A glutamate near the start of a helix marks this site on Pseudomonas transketolase. Both chains of the starting antibody Fv reach it, and just beyond it the helix turns hydrophobic.

Target sequence: MVVVSSAALPEILSIGLHAALEGWNEVAHLHVQDMDGLQANWLTAGDGQRTLAAESACEASALLRAVSKRCYLLDLESDGQVRLAWLGSVCGHELRCLQLDPALNRQGSPVTQVEQVVDVARMLVKRILEERFLAV

Starting Fv: VH: QLQLQESGPGLVKPSETLTLTCTVSGGSINVFGNLLVWIRQPPGKGLEWIGHIYDNGKTKYNPSLKSRVTVSVDTSKNQFSLKLNSVAATDTALYYCARRDYDDDGYGYLIWGQGTLVTVSS VL: QSALTQPASVSGSPGQSITISCTGTSSDVVSYNSVSWYQQHPGKAPELMIYKDSTRPSGVSDRFSGSKSGNTASLTISGLQAEDEADYYCSSLTGKGRLVFGGGTKLTVL

Modelled complex:
């Protein structure tokens, strides 16, 4: 599965996630530098004829093409935003949003928020394995 | 005030193991999100990240050095260490320890030690 | 090969302004992670000048300013003085959490 984050996430949380996810082969981390630019590129790439070459020009498609279709995207958002949720439409991956609080000491600690992400990631990895064995 | 001080041998023979220790004073070494970092600078050259250790004990290393590097922490002594195996003349450098700390908004920067020169020579 | 590209050298006369650039070699380095700038005088440890792209820590002269646009960060030194002659390094994290430094820029005050 893939955990997705953006520049809106404070660095201490990003570092905590790198630490928690290090060595976990079933989970990858994708950080999106320019959310608006990536989305504009995706919308523009879809305006022409659908071809293999046109799909290769889409940056979001290129990032997600190597990800198994059975994998989940876990989108880390804040302040009720869903700025990266459209990634679920790019290659057809199921997407789940998780809201974090960037005000690090007011509603939750950095430790607690990283643990919440890890717990959700474990649940989604388990679900992928169960779906693989139950598929007909 | 947080301070970092490198210690270890100034001279190491080729093929031997370089071991450096960084002592942290003025604060706890084991704090969430901190990176305990080793960086080196060959004479007349730029800064090269060697590796770091996270607060949970996991490590990340420069791929060019990964086969020879071990970083470890001793929380009881408020210290962290670098081991670099099978050194060669090209490992001669000024070695820095550092810690990545954060401001109240969660954005980080390095606090550096003073550096210690290590020469690899027979 | 550094993931951050800086000019090898820059020069200026006293009182002038100069700018040192730092460009990510891949799009995942500069545009989403905070950039820090370090000043290093000969024989001394690097010292923090700017972090979080444009924040000056306490004790750093307001002649130093930082900015970021796209995949390029910049350090600007106004009112150039002889003591500003040093090596300057930008630093950031990669998307995989590796710490990276630019190759360094030698500032010469003429």
């Amino acid at each position: 599965m893939v955990v997705v984050s953006s520049a809106a996430l404070p660095e201490i949380l990003s570092i905590g996630l790198h630490a928690a996810l290090e060595g976990w082969n079933e989970v990858a981390h994708l950080h999106v530098q320019d959310m608006d630019g990536l989305q504009a590129n995706w919308l523009t790439a879809g305006d022409g004829q659908r071809t293999l070459a046109a799909e290769s020009a889409c940056e979001a498609s290129a990032l997600l093409r190597a990800v198994s279709k059975r994998c989940y995207l876990l989108d880390l958002e804040s302040d009720g935003q869903v700025r990266l949720a459209w990634l679920g439409s790019v290659c057809g991956h199921e997407l789940r949003c998780l809201q974090l609080d960037p005000a690090l000491n007011r509603q939750g600690s950095p430790v607690t928020q990283v643990e919440q992400v890890v717990d959700v990631a474990r649940m989604l990895v388990k679900r992928i394995l169960e779906e693989r064995f139950l598929a007909v | 005030q947080l301070q970092l001080q490198e210690s270890g041998p100034g001279l190491v023979k080729p093929s031997e193991t370089l071991t450096l220790t960084c002592t942290v004073s003025g604060g706890s070494i084991n704090v969430f999100g901190n990176l305990l970092v080793w960086i080196r600078q060959p004479p007349g050259k730029g800064l090269e990240w060697i590796g770091h250790i996270y607060d949970n004990g996991k490590t990340k290393y420069n791929p060019s050095l990964k086969s020879r590097v071990t970083v470890s922490v001793d929380t009881s002594k408020n210290q962290f260490s670098l081991k670099l195996n099978s050194v060669a003349a090209t490992d001669t450098a000024l070695y820095y320890c550092a810690r990545r700390d954060y401001d109240d908004d969660g954005y980080g920067y390095l606090i550096w030690g003073q550096g210690t020169l290590v020469t690899v020579s027979s | 090969q550094s993931a951050l590209t800086q000019p090898a050298s820059v020069s200026g006369s006293p009182g002038q302004s100069i700018t040192i650039s730092c460009t990510g070699t891949s799009s995942d380095v500069v545009s989403y992670n905070s950039v820090s700038w370090y000043q290093q005088h000969p024989g001394k440890a690097p010292e923090l000048m700017i972090y979080k792209d444009s924040t000056r820590p306490s004790g750093v002269s307001d002649r130093f300013s930082g900015s970021k646009s796209g995949n390029t960060a910049s350090l600007t030194i106004s009112g150039l003085q002889a003591e500003d002659e040093a090596d300057y390094y930008c630093s950031s994290l990669t998307g995989k959490g590796r710490l990276v430094f630019g190759g360094g820029t030698k500032l010469t005050v003429l």

The structures and the effect of each swap are inferred by computation, not measured. Antibody residues are marked HC (heavy chain) or LC (light chain) and numbered sequentially along each chain; unmarked residues are the target's. Each candidate is compared with the parent, the best design so far.

## LC Asp28→Ser

LC Asp28, in CDR-L1, only grazes the target's Gln33. Claim: a serine candidate and the parent are predicted to bind about equally. True or false?

Prediction: False; the candidate binds better and becomes the parent. The serine hydrogen-bonds to Glu59 through backbone and side chain, and LC Val29 settles against Leu38 and Leu63. Removing a negative charge near Glu59 probably lets the loop approach.

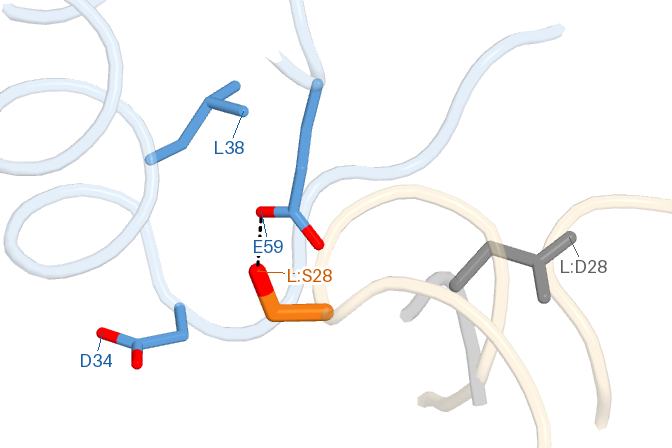
LC Asp28→Ser near Asp34, Leu38 and Glu59, with the old binder laid onto the new pose, the old side chain gray, the new one orange and target residues blue. Here and below, any dashes link polar atoms that lie close in one sampled model; the text follows the consensus of the predictions, so the two can differ.

## LC Asn33→Tyr

LC Asn33 rests against His31 and hydrogen-bonds to it. True or false: with tyrosine here, modelled binding is weaker than the parent's?

Prediction: False; it is tighter, and the swap is kept. The ring lies across Glu11, Ser14, Ile15, His18 and His31, and hydrogen-bonds to His18. This broad coverage likely outweighs losses elsewhere, including the LC Ser28 backbone bond to Glu59.

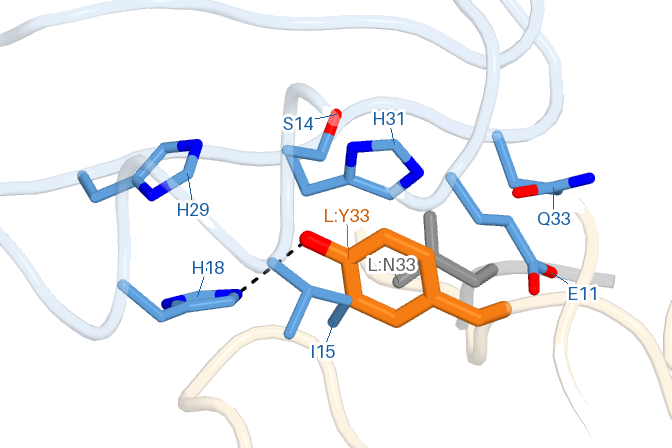
LC Asn33→Tyr among Glu11, Ser14, Ile15, His18 and His31.

## HC Gly108→Ile

In CDR-H3, the backbone of HC Gly108 hydrogen-bonds to Glu11. Does isoleucine enhance predicted binding?

Prediction: No, it greatly reduces binding. The candidate cannot be placed reliably on the target, so its contacts are unknown. The loop may need glycine's flexibility or lack room for a branched side chain.

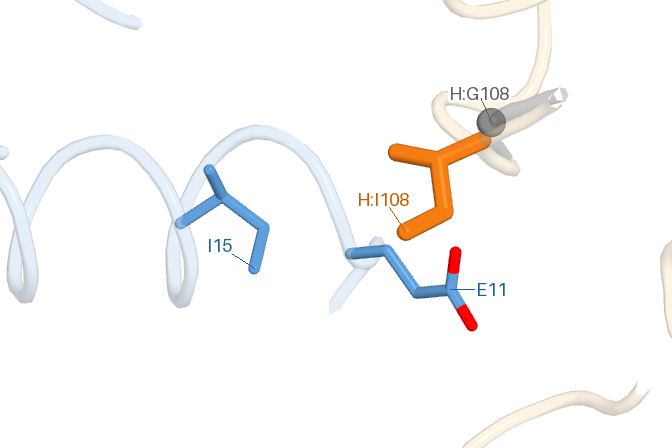
HC Gly108→Ile laid onto the parent's pose, beside Glu11 and Ile15.

## HC Thr59→Glu

HC Thr59, in CDR-H2, brushes Glu22. Does glutamate improve complementarity at the interface?

Prediction: No, binding is essentially unchanged, and the parent stays. Contact with Glu22 remains marginal, perhaps too slight for the like charges to matter.

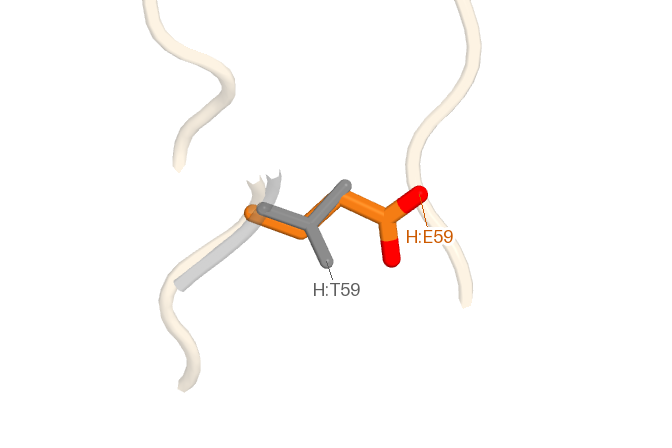
HC Thr59→Glu, with no target residue close enough to draw.

## LC Gly95→Tyr

LC Gly95, in CDR-L3, makes faint contact with His18, His29 and His31. Is a tyrosine candidate expected to bind about as well as the parent?

Prediction: Yes, about equally, so the glycine stays. The ring leans on Leu30 and His31, but the added contact brings no evident gain.

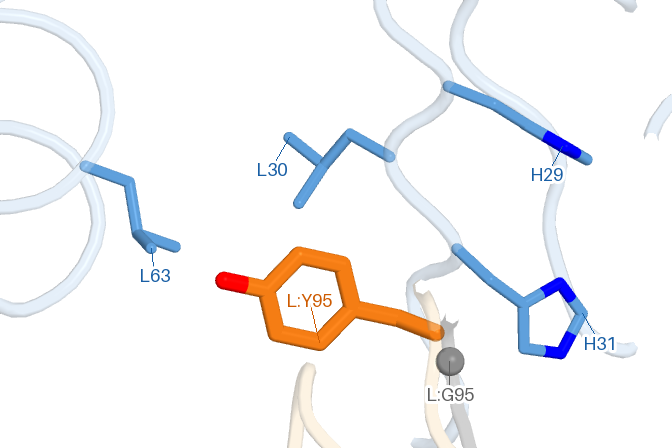
LC Gly95→Tyr beside His29, Leu30, His31 and Leu63.

## HC Asn56→Met

HC Asn56, in CDR-H2, sits against Ala19 and hydrogen-bonds to its backbone. True or false: a methionine candidate is predicted to bind less tightly than the parent?

Prediction: True, it binds less tightly and is set aside. Methionine finds no lasting contact, and neighbouring HC Tyr54 and HC Lys58 rearrange theirs. A short amide probably suits this exposed backbone better than a long nonpolar chain.

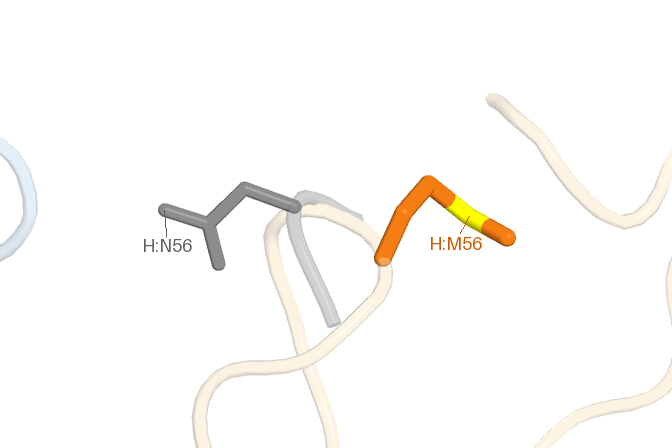
HC Asn56→Met, with the old binder laid onto the new pose and no target residue near enough to show.

## HC Thr59→Asn

The parent's HC Thr59 still only skims Glu22. Does asparagine enhance computed binding?

Prediction: No, binding is about the same, and threonine remains. Asparagine touches Glu22 just as lightly, suggesting that this side chain contributes little.

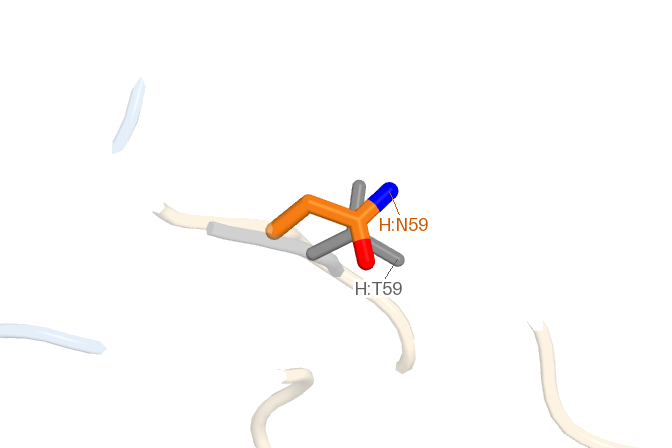
HC Thr59→Asn, with no target residue within drawing range.

## HC Arg100→Tyr + LC Gly97→Ile

HC Arg100, in CDR-H3, forms a salt bridge with Glu11, while LC Gly97, in CDR-L3, scarcely reaches His18. Do tyrosine and isoleucine in their places improve complementarity?

Prediction: Yes, binding improves, and both swaps pass into the parent. Both new side chains press on Ile15, the isoleucine also meets His18, and the LC Lys96 backbone hydrogen-bonds to His18. Burying Ile15 plausibly repays the loss of the salt bridge and of the LC Tyr33 bond to His18. Neither swap can be credited alone.

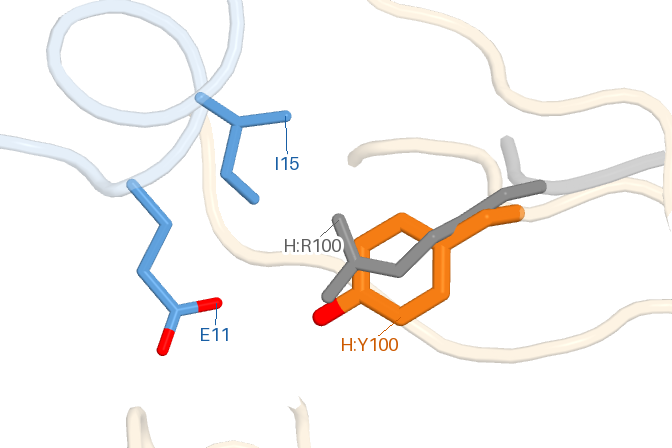
HC Arg100→Tyr beside Glu11 and Ile15.

## HC Tyr107→His

HC Tyr107, in CDR-H3, lies against Pro10 and Glu11. Claim: histidine leaves predicted binding about equal to the parent's. True or false?

Prediction: True, and the parent stands. The smaller ring keeps only the Pro10 contact, which may be all this side chain needs to supply.

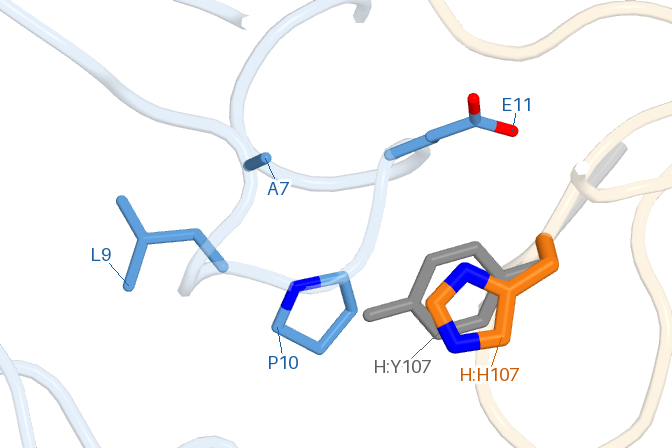
HC Tyr107→His near Ala7, Leu9, Pro10 and Glu11.

## LC Ser34→Lys

LC Ser34, in CDR-L1, hydrogen-bonds to Glu11 through both backbone and side chain. True or false: lysine weakens modelled binding?

Prediction: False; binding is roughly equal, and serine stays. Lysine keeps the backbone bond but forms no salt bridge. HC Tyr100 gains a hydrogen bond to Glu11, possibly replacing the one from serine's hydroxyl.

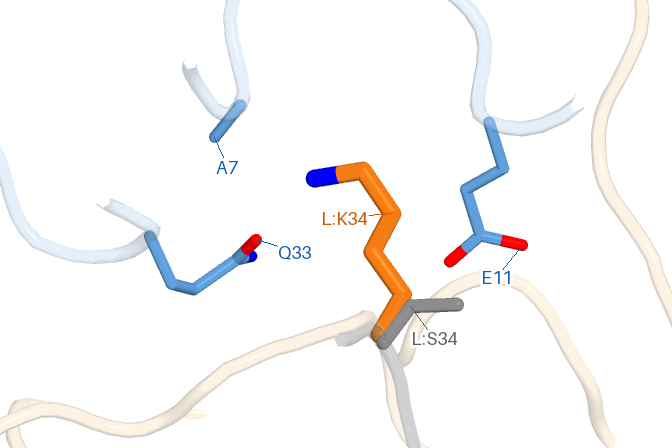
LC Ser34→Lys near Ala7, Glu11 and Gln33.

## LC Val29→Asn

LC Val29, in CDR-L1, nestles against Leu38. Does asparagine enhance predicted binding?

Prediction: No, it reduces binding sharply, and the swap is dropped. Asparagine holds no stable contact, and distant interactions change, including loss of the HC Lys60 salt bridge to Glu22. The effect seems to spread beyond this loop.

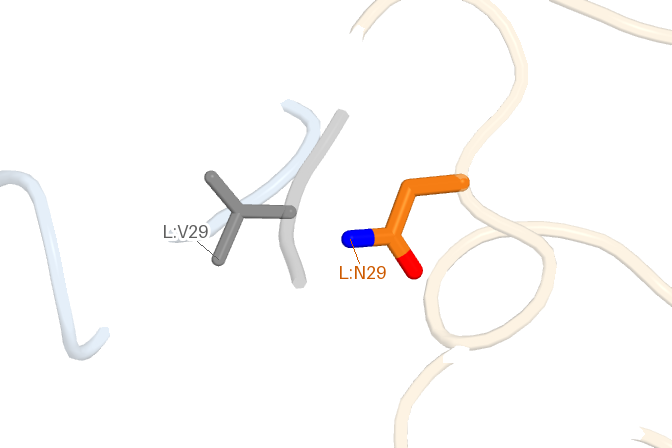
LC Val29→Asn, with the old binder laid onto the new pose and no target residue close enough to draw.

## HC Phe32→Gly

HC Phe32, in CDR-H1, sits among Ile12, Gly16, Pro110, Val111 and Val114. Does glycine improve the fit?

Prediction: No, binding is far worse, so phenylalanine stays. Glycine merely grazes Ile12, the pose shifts, and CDR-H2 loses contacts with Ala19, Ala20 and Glu22. The ring probably anchors the antibody in this hydrophobic patch between helices.

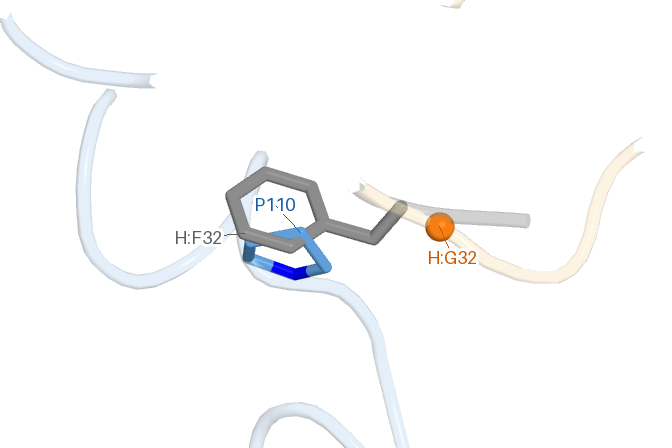
HC Phe32→Gly near Pro110, with the old binder laid onto the new pose.

## LC Val29→Glu

The parent's LC Val29 still rests on Leu38. Claim: a glutamate candidate is expected to bind about as well. True or false?

Prediction: True, about equally, and valine is retained. Glutamate gives up Leu38 just as asparagine does, so that loss alone cannot account for asparagine's result. The local contacts do not explain the difference.

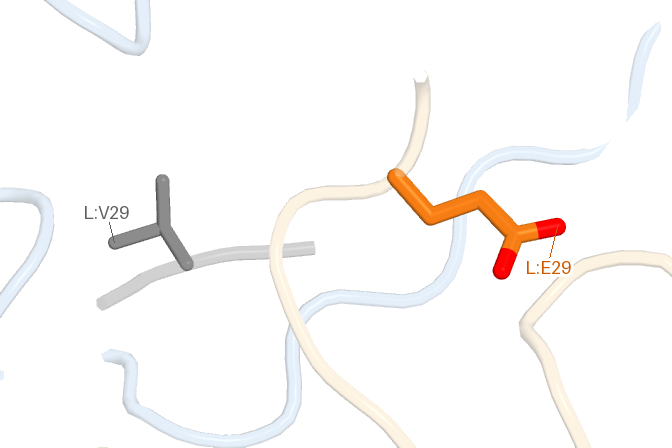
LC Val29→Glu, with the old binder laid onto the new pose and no target residue in range.

## LC Ser28→Pro

In the current parent, LC Ser28 no longer holds a consistent target contact. True or false: a proline candidate is predicted to bind less tightly?

Prediction: False; binding is roughly equal, and the parent is unchanged. Proline rests against Glu59. Its tolerance suggests that being rid of aspartate matters more here than serine's hydrogen bonds.

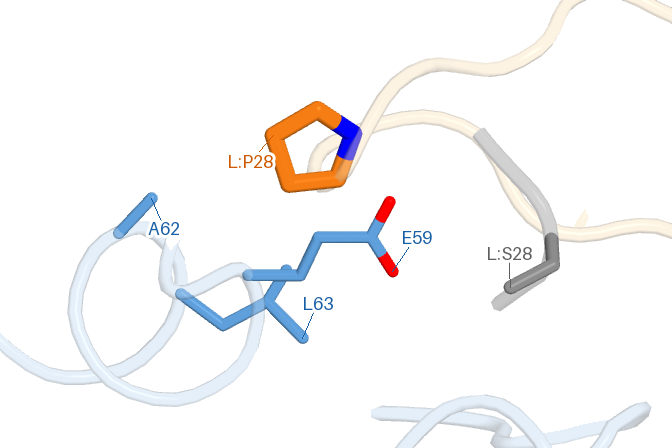
LC Ser28→Pro near Glu59, Ala62 and Leu63, with the old binder laid onto the new pose.

## HC Leu35→Ala

HC Leu35, in CDR-H1, touches Ile15 only lightly. Does alanine enhance modelled binding?

Prediction: No, it greatly reduces binding, and leucine stays. Alanine makes no regular contact, and HC Phe32 loses touch with Gly16. These small changes hardly explain so large a drop; leucine may support the surrounding loops.

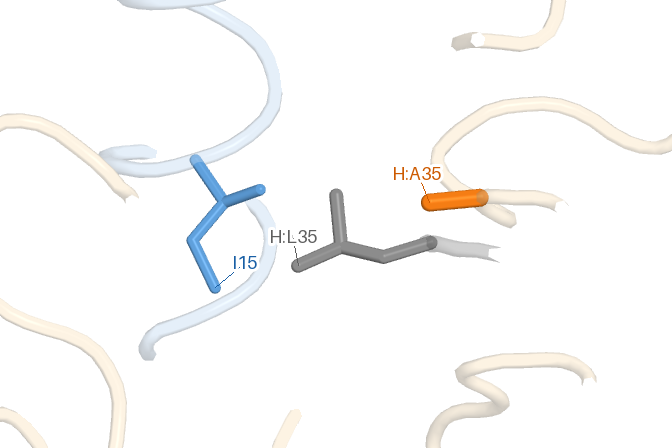
HC Leu35→Ala beside Ile15.

## What does this target want?

The best design carries LC Asp28→Ser + LC Asn33→Tyr + HC Arg100→Tyr + LC Gly97→Ile and is predicted to bind far better than the start.

Its sequence: VH: QLQLQESGPGLVKPSETLTLTCTVSGGSINVFGNLLVWIRQPPGKGLEWIGHIYDNGKTKYNPSLKSRVTVSVDTSKNQFSLKLNSVAATDTALYYCARYDYDDDGYGYLIWGQGTLVTVSS VL: QSALTQPASVSGSPGQSITISCTGTSSSVVSYYSVSWYQQHPGKAPELMIYKDSTRPSGVSDRFSGSKSGNTASLTISGLQAEDEADYYCSSLTGKIRLVFGGGTKLTVL

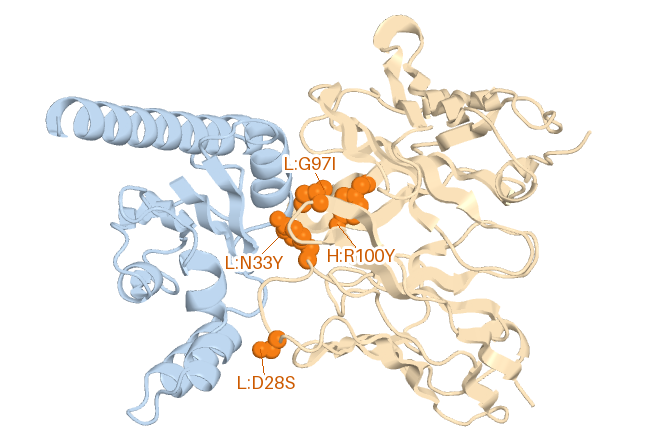
The final complex, with the target pale blue, the binder pale orange and side chains that differ from the start as orange spheres.

The predictions favor aromatic and aliphatic cover along the helix bearing Ile12, Ile15 and His18. HC Phe32 fills the patch beside Ile12, while LC Tyr33 and the jointly tested HC Tyr100 and LC Ile97 gather around Ile15.

Polar contacts frame this core. Glu11 takes hydrogen bonds from the CDR-H3 backbone and LC Ser34, with no apparent need for a salt bridge. At the helix's far end, the HC Asn56 amide meets the Ala19 backbone, and HC Lys58 and HC Lys60 engage Glu22.

The predictions also favor an uncharged residue at LC 28, glycine at HC 108 and leucine at HC 35. They argue against stripping the side chain at HC 32 or HC 35, and against isoleucine at HC 108, methionine at HC 56 and asparagine at LC 29. HC 59, HC 107, LC 34 and LC 95 tolerate the swaps tried, with no predicted gain.